How does an antibody grip a surface that offers few greasy side chains? The site on this DUF6894 domain-containing protein from Methylobacterium is a stretch of strands and loops where acidic, basic and small polar residues mingle with a few hydrophobic ones. A binder has to repay the cost of stripping water from all those polar groups.

The target sequence is: MPTRLYRFHCTDGHDLVADLRGKRLPTVALVRMHAERVALKLMRGGGKLDWSAWQVDVYDATGRPVTSKPFTDLLR

The starting antibody Fv is: VH: EVQLAESGGGLVQPGGSLRLSCAASGFTFGNSISHWVRQVTGNGLEWVSTIADGVFEFYSDSVKGRFTVSRENAKNALFLQINGLRAGDTAVYYCARPGRRGGVYSALWGRGTLVTVSS VL: DIQMTQSPSSLSASLGDRVTITCRASQTINKNLNWYQQKPGKAPKLLIYGASILAIGVPSRFSGSGSGTDFTLTISSLQPEDFATYYCQQTFFSLYITFGQGTRLEIK

In silico complex, binder last:
């Protein structure tokens, strides 16, 4: 089964929490699910920070953009 | 007061190389995001390269394989090594720091440095 | 990749006119769009960020609107210093940006 390397960088447009390891995933659906997990993990670790400007930007192994997910889509 | 200043441009022969610099004053690059953008006289703006967290490098297709972006924290400066230069690379090169989404910070641009590739 | 298309490519207008410039993204970018003004021989200057928020020091005659794929920059009453080229820029992918091709505004 072909997997591809993706990097899940979190940013507010100025600061960056870089994904140094990356993750190999076979489908875009799994990429979207993993982006959600990355965002939720960062918000949990960051406590009471204001996440309203933050998003997960996903890039493939060649550095091309794949998708972006605002943290606010995940807040209830 | 925060500023960006580009340098290192000049006249170069086709196939030649230059090393462009962008010095920051009033702030440190740290883990921030910075861009190189160029403009051929009379034409639009063209994104060239991005460096993030000092280690992640992104390049437009037009320069991939020929240009290398880097950051030297001790000098608080960005660099763009530009190799294999062609006539089409003649442009003013700007360094820029993007504005924040919903942030208080305006995007910063330097004054630019001119690269001329003679024929 | 996100492509940004500006319209018109150029326009001529008289002092005091209301001028509208549009920008279309090839995919939704929510409100992640900046507008820049560039005068000949100068670096671009940020006018609008977040589609509609004026940058510091920008006159109130400038306004931005839009969300998703369609965005508008408006100058409510054109002044002599507004003669410039205007660019939109997507910021949806902050590490891999793109600009529109520009709109040249000339004063009749």
């Amino acid at each position: 089964m072909p997997t591809r390397l993706y990097r899940f960088h979190c940013t507010d447009g100025h600061d960056l929490v870089a994904d140094l390891r990356g993750k190999r995933l076979p489908t875009v659906a799994l990429v979207r699910m993993h982006a959600e997990r990355v965002a939720l993990k960062l918000m949990r670790g960051g406590g009471k920070l204001d996440w309203s400007a933050w998003q997960v930007d996903v890039y493939d192994a060649t550095g091309r953009p794949v998708t972006s997910k605002p943290f606010t889509d995940l807040l209830r | 007061e925060v500023q960006l200043a580009e340098s290192g441009g000049g006249l170069v022969q086709p196939g030649g190389s230059l090393r462009l610099s962008c010095a920051a004053s009033g702030f440190t690059f740290g883990n921030s995001i910075s861009h190189w953008v160029r403009q051929v006289t009379g034409n639009g703006l063209e994104w060239v390269s991005t460096i993030a967290d000092g280690v992640f490098e992104f390049y437009s297709d037009s320069v991939k394989g020929r240009f290398t972006v880097s950051r030297e924290n001790a000098k608080n400066a960005l660099f763009l090594q530009i190799n294999g230069l062609r006539a089409g690379d003649t442009a003013v090169y700007y360094c820029a720091r993007p504005g924040r989404r919903g942030g208080v910070y305006s995007a910063l641009w330097g004054r630019g440095t001119l690269v001329t590739v003679s024929s | 990749d996100i492509q940004m298309t500006q319209s018109p490519s150029s326009l001529s207008a008289s002092l005091g006119d209301r001028v509208t410039i549009t920008c279309r993204a090839s995919q939704t970018i929510n409100k992640n769009l900046n507008w820049y003004q560039q005068k000949p021989g100068k670096a671009p200057k940020l006018l609008i960020y977040g589609a509609s928020i004026l940058a510091i020091g920008v006159p109130s005659r400038f306004s931005g609107s839009g969300s998703g794929t369609d965005f508008t920059l408006t100058i409510s009453s054109l002044q002599p210093e507004d003669f410039a080229t205007y660019y939109c820029q997507q910021t949806f992918f902050s590490l891999y940006i793109t600009f529109g091709q520009g709109t040249r505004l000339e004063i009749k």

Residues are numbered sequentially along each chain, with no antibody numbering scheme. All the structures and binding effects described here are computed predictions, and none is a laboratory measurement.

At the start, heavy-chain CDR-H1 and CDR-H3 meet the target around D12 to L16, while CDR-H2 covers the target's R7, H9, A18 and L20. Light-chain CDR-L3 lies along the target's Q55 to Y59 and P65 to S68. Each variant is compared with the parent sequence, meaning the best design up to that point.

## Light-chain position 30

What does light-chain N30R do in CDR-L1?

Computed binding goes up. The asparagine only grazes the target's P70, whereas arginine packs against it and hydrogen-bonds to the target's Q55 and S68. A longer side chain with several hydrogen-bond donors probably reaches partners that asparagine cannot. This variant becomes the parent sequence.

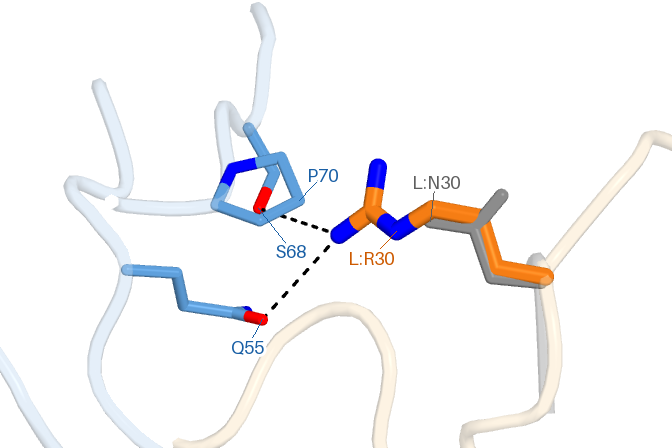
Light-chain N30R is shown with the old side chain in gray, the new one in orange, and the target's Q55, S68 and P70 in blue. In every panel, a dashed line is a polar contact in that particular model; the description keeps to bonds found in a majority of the models.

## Heavy-chain positions 32, 54 and 57

How do heavy-chain S32D, G54K and E57T fare together?

Predicted affinity falls, so the parent sequence stays. In CDR-H1, serine brushes the target's H14 and D15. Aspartate gains a hydrogen bond to H14 but puts a negative charge beside D15, and heavy-chain R100 loses its salt bridge to the target's D12. The two CDR-H2 positions have no consistent target contact before or after. Repulsion is a plausible cause, though the mutations are not tested separately.

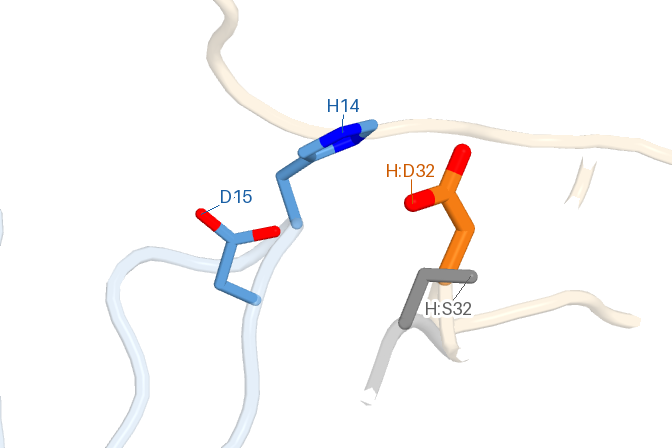
Heavy-chain S32D is drawn beside the target's H14 and D15.

## Light-chain position 93

What happens with light-chain F93P in CDR-L3?

The variant is predicted to bind worse and is set aside. Phenylalanine spreads over the target's D57, P65, T67 and S68, while proline touches only Y59 and P65. The salt bridges from heavy-chain D61 and light-chain D1 to the target's R64 also disappear. Proline's small ring seems unable to replace a broad aromatic face, and it may constrain the loop too.

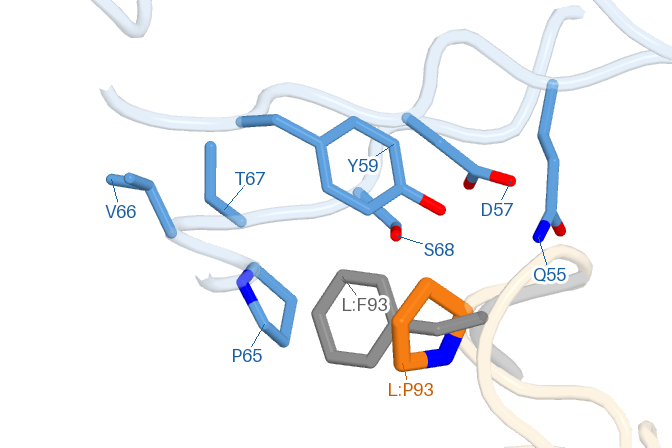
Light-chain F93P is shown with the target's Q55, D57, Y59 and P65 to S68.

## Heavy-chain positions 31, 97 and 105

What comes of combining heavy-chain N31D, R97S and Y105H?

The combination is predicted to be damaging and is not kept. In CDR-H1, position 31 gives up its backbone hydrogen bond with the target's L16 and merely skims H14. In CDR-H3, serine loses the hydrogen bond and packing that R97 makes with H14, while histidine trades tyrosine's faint contact there for packing on the target's G13. CDR-H2 also sheds contacts with the target's R7, A18 and G63. New contacts around G13 to L16 apparently do not compensate, and no single mutation can be blamed.

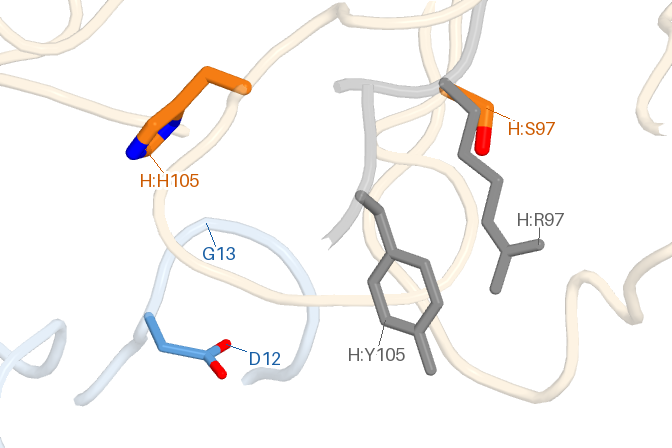
Heavy-chain Y105H and R97S appear near the target's D12 and G13, with the old binder laid onto the new pose.

## Heavy-chain positions 98 and 100, light-chain position 92

What is the effect of heavy-chain P98Q and R100K with light-chain F92L?

Computed binding goes down, leaving the parent sequence in place. In CDR-H3, proline packs on the target's G13 and makes a backbone hydrogen bond to H14, but glutamine hardly meets either. Arginine forms salt bridges with the target's D12 and D15, whereas lysine rests on A53 instead. In CDR-L3, leucine keeps the packing on the target's S68 and the backbone bond to Q55, adding another to S68. The CDR-H3 losses are the likelier cause, although the three changes cannot be separated.

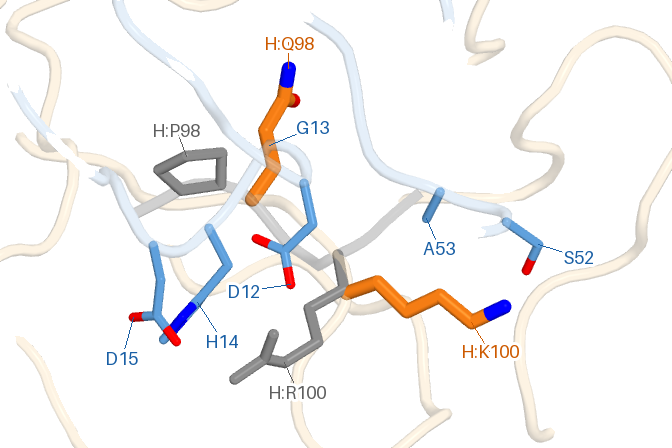
Heavy-chain R100K and P98Q are drawn with the target's D12 to D15, S52 and A53.

## Heavy-chain position 97

How does heavy-chain R97E fare on its own?

Predicted affinity drops, and arginine stays. It packs against and hydrogen-bonds to the target's H14, while glutamate finds no stable partner. Light-chain R30 also loses its hydrogen bonds to the target's Q55 and S68. A shorter, negative side chain is probably a poor match for a loop where H14 is flanked by the acidic D12 and D15.

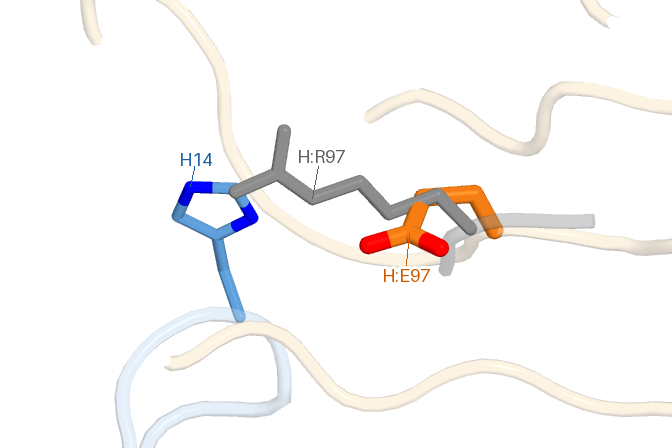
Heavy-chain R97E is shown next to the target's H14.

## Heavy-chain positions 31 and 101, light-chain position 94

What follows from heavy-chain N31S and R101K plus light-chain S94F?

This set is predicted to be advantageous, and all three mutations enter the parent sequence. In CDR-L3, serine makes only glancing contacts. Phenylalanine packs against the target's T11, D12, G13 and Q55, and its backbone hydrogen-bonds to D57.

Both heavy-chain positions give something up. Position 31 loses its backbone bond with the target's L16. Position 101 loses hydrogen bonds to the target's T11, D12 and A53, and now just packs on A53. Since arginine also packed on D12 and Q55, lysine may be leaving room for the phenylalanine, but the gain belongs to the set as a whole.

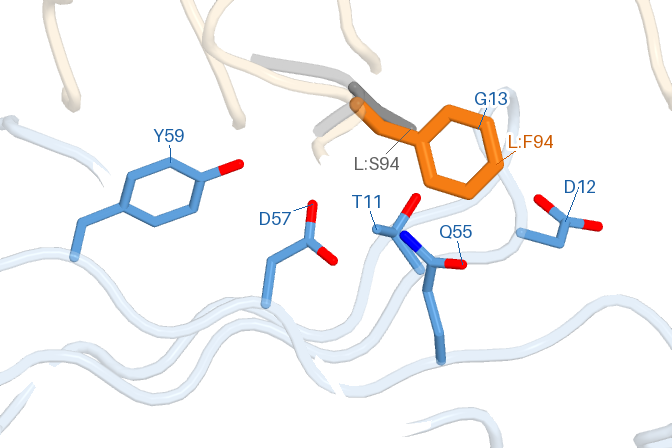
Light-chain S94F is drawn among the target's T11, D12, G13, Q55, D57 and Y59.

## Heavy-chain position 101

What if heavy-chain K101R restores the original residue?

Computed binding goes down sharply, so lysine is retained. Lysine packs on the target's A53, while the returning arginine scarcely reaches A53 or Q55 and recovers none of its earlier hydrogen bonds. CDR-H2 loses packing on the target's R7 and G63 as well. Light-chain F94 now covers part of the surface arginine once used, which suggests that the best residue here depends on its neighbors.

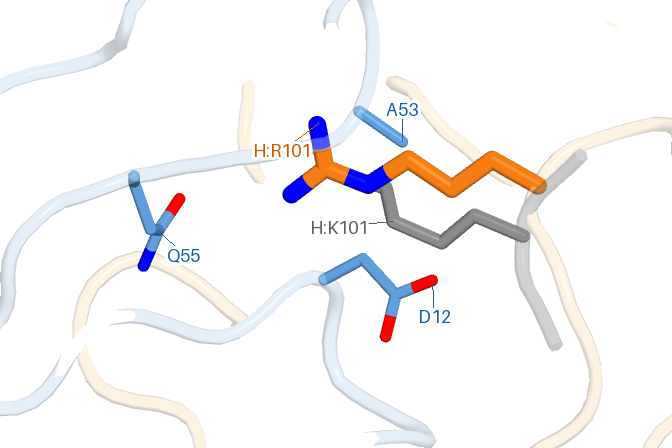
Heavy-chain K101R is shown with the target's D12, A53 and Q55.

## Heavy-chain positions 56, 97 and 101

Where do heavy-chain F56W, R97I and K101Y lead?

The variant is predicted to bind far worse and is dropped. In CDR-H2, tryptophan covers the same target residues as phenylalanine: R7, H9, A18 and L20. Position 97 only brushes the target's H14 with either side chain, and tyrosine exchanges lysine's packing on A53 for marginal contact with D12 and A53. These modest shifts do not explain so large a fall, though removing two positive charges near an acidic loop may contribute.

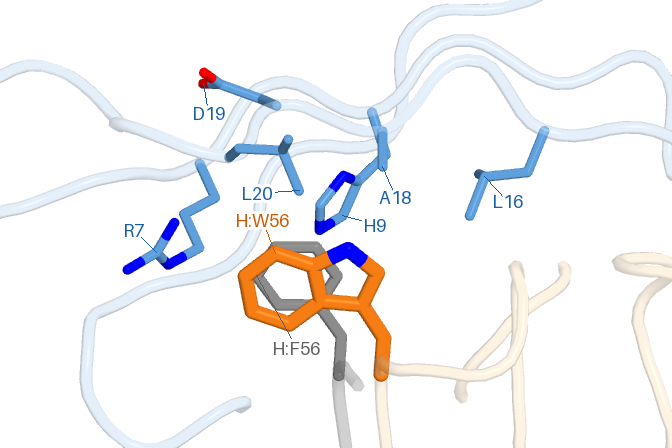
Heavy-chain F56W is drawn with the target's R7, H9, L16, A18, D19 and L20.

## Light-chain position 94

What does light-chain F94M change?

Predicted affinity rises, and methionine joins the parent sequence. Both side chains pack on the target's T11, D12, G13 and Q55, with the same backbone hydrogen bond to D57, so the contacts alone do not account for the gain. Flexible methionine may settle into this uneven surface more easily than a rigid ring.

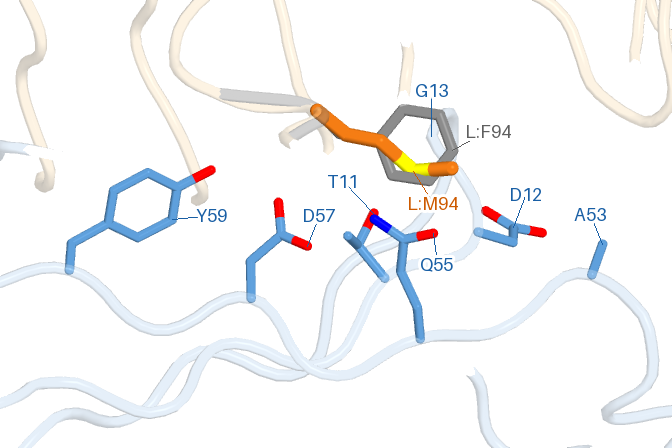
Light-chain F94M is shown among the target's T11, D12, G13, A53, Q55, D57 and Y59.

## Light-chain position 96

How does light-chain Y96Q play out in CDR-L3?

It is predicted to be severely damaging, and tyrosine remains. Tyrosine packs on the target's P65. Glutamine does too, while adding packing on Y59 and a hydrogen bond to the G63 backbone. However, heavy-chain F58 comes off the target's G63, light-chain F93 comes off Y59, and light-chain R30 loses a hydrogen bond to S68. The ring may support the surrounding interface in a way that extra local contacts cannot replace.

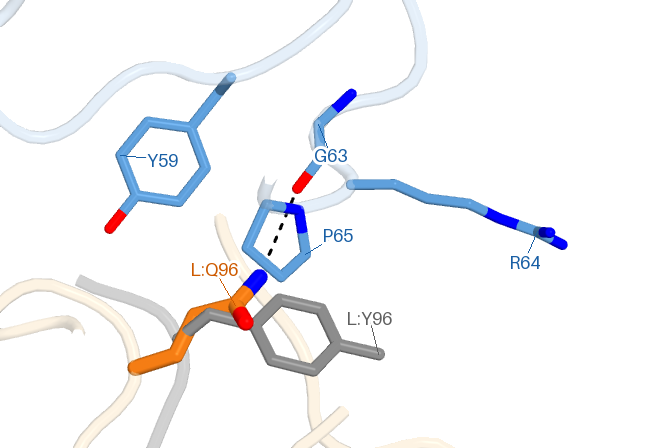
Light-chain Y96Q appears with the target's Y59, G63, R64 and P65.

## Light-chain position 94 again

What is the result of light-chain M94V?

Predicted affinity falls steeply, so methionine is kept. Valine holds on to the target's T11 and G13 and the backbone bond to D57, but no longer reaches D12 or Q55. Heavy-chain K101 picks up those two residues, while light-chain R30 loses its bonds to the target's S68. Taken with serine and phenylalanine, this suggests that the position needs reach as well as hydrophobicity.

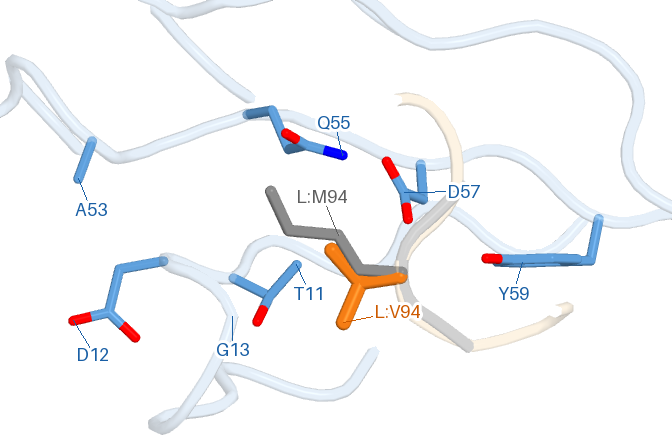
Light-chain M94V is drawn among the target's T11, D12, G13, A53, Q55, D57 and Y59.

## Heavy-chain positions 55 and 101, light-chain position 96

How do heavy-chain V55D and K101R work alongside light-chain Y96V?

Together they are predicted to bind worse, and none is carried forward. Neither heavy-chain position holds a lasting target contact before or after. At light-chain position 96, valine keeps tyrosine's packing on the target's P65 and adds Y59, while heavy-chain K64 loses its hydrogen bond to the target's T62 backbone. The direction agrees with the earlier single changes at positions 96 and 101, but the contacts do not identify a cause.

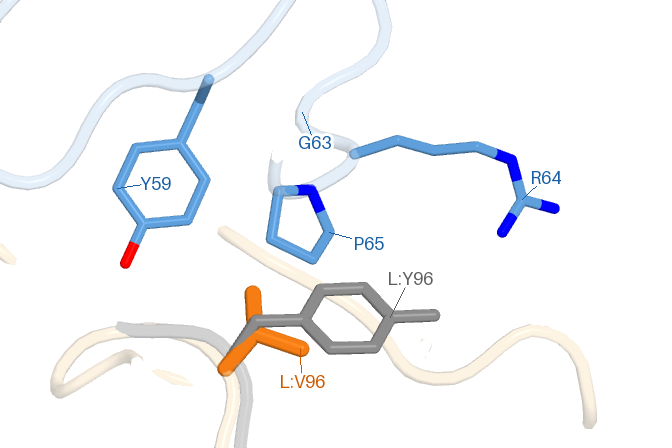
Light-chain Y96V is shown with the target's Y59, G63, R64 and P65.

## Light-chain position 92

What does light-chain F92Q do to the interface?

Computed binding goes down a long way, and phenylalanine stays. The backbone hydrogen bonds to the target's Q55 and S68 survive, but the ring's packing on S68 is gone. In CDR-L1, light-chain R30 leaves S68 and forms a salt bridge with the target's D73, and light-chain N32 loses its bond to Q55. The hydrophobic side chain probably helps hold these polar neighbors in position.

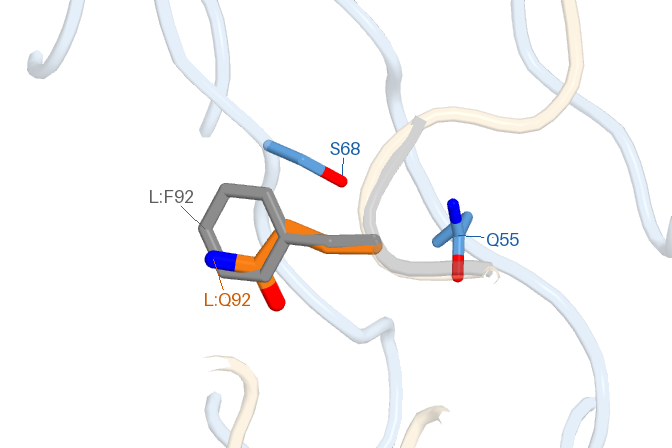
Light-chain F92Q is drawn beside the target's Q55 and S68.

## Light-chain position 93 again

What happens with light-chain F93S?

The mutation is predicted to be highly damaging and is rejected. Phenylalanine lies across the target's Y59 and P65 to S68. With serine, no reliable bound arrangement emerges, so there are no new contacts to describe. As with proline, the likely problem is the loss of a large packing surface.

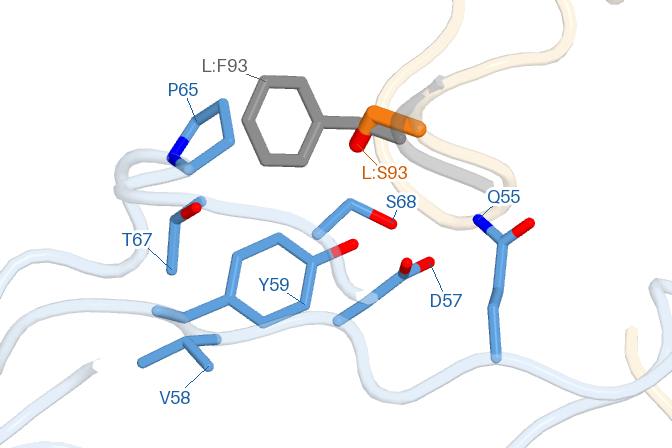
Light-chain F93S is shown with the target's Q55, D57, V58, Y59, P65, T67 and S68.

## What the target wants

The best design carries heavy-chain N31S and R101K with light-chain N30R and S94M. It is predicted to bind far better than the start, with a confidently modelled interface.

Its sequence is: VH: EVQLAESGGGLVQPGGSLRLSCAASGFTFGSSISHWVRQVTGNGLEWVSTIADGVFEFYSDSVKGRFTVSRENAKNALFLQINGLRAGDTAVYYCARPGRKGGVYSALWGRGTLVTVSS VL: DIQMTQSPSSLSASLGDRVTITCRASQTIRKNLNWYQQKPGKAPKLLIYGASILAIGVPSRFSGSGSGTDFTLTISSLQPEDFATYYCQQTFFMLYITFGQGTRLEIK

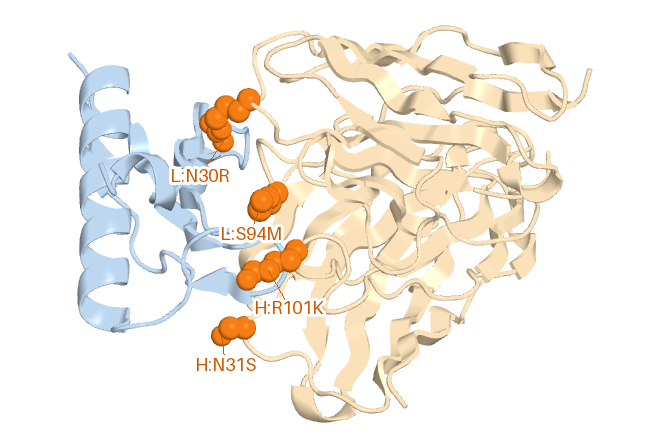
The final complex shows the target in pale blue, the binder in pale orange, and side chains that differ from the start as orange spheres.

The predictions favor a hydrophobic CDR-L3 whose backbone hydrogen-bonds to the target's Q55, D57, Y59 and S68. On the light chain, that means aromatic rings at 92, 93 and 96, and a long, flexible, nonpolar side chain at 94 spanning the target's T11 to G13 and Q55. Arginine at light-chain 30 adds polar reach toward the target's S68 and P70.

On the heavy chain, the predictions favor arginine over glutamate at 97, and lysine over arginine at 101 when light-chain 94 is phenylalanine. Other contacts in the final model are not tested in isolation: heavy-chain P98 and R100 meet the target's G13 and H14, heavy-chain F56 and F58 and light-chain L95 supply further packing, and heavy-chain D61 and light-chain D1 pair with the target's R64.

The changes predicted to be best avoided are small or polar replacements for the CDR-L3 rings, a short side chain at light-chain 94, and probably new negative charge near the target's D12 and D15. An added hydrogen bond is no guarantee of better computed binding when the surrounding packing is lost.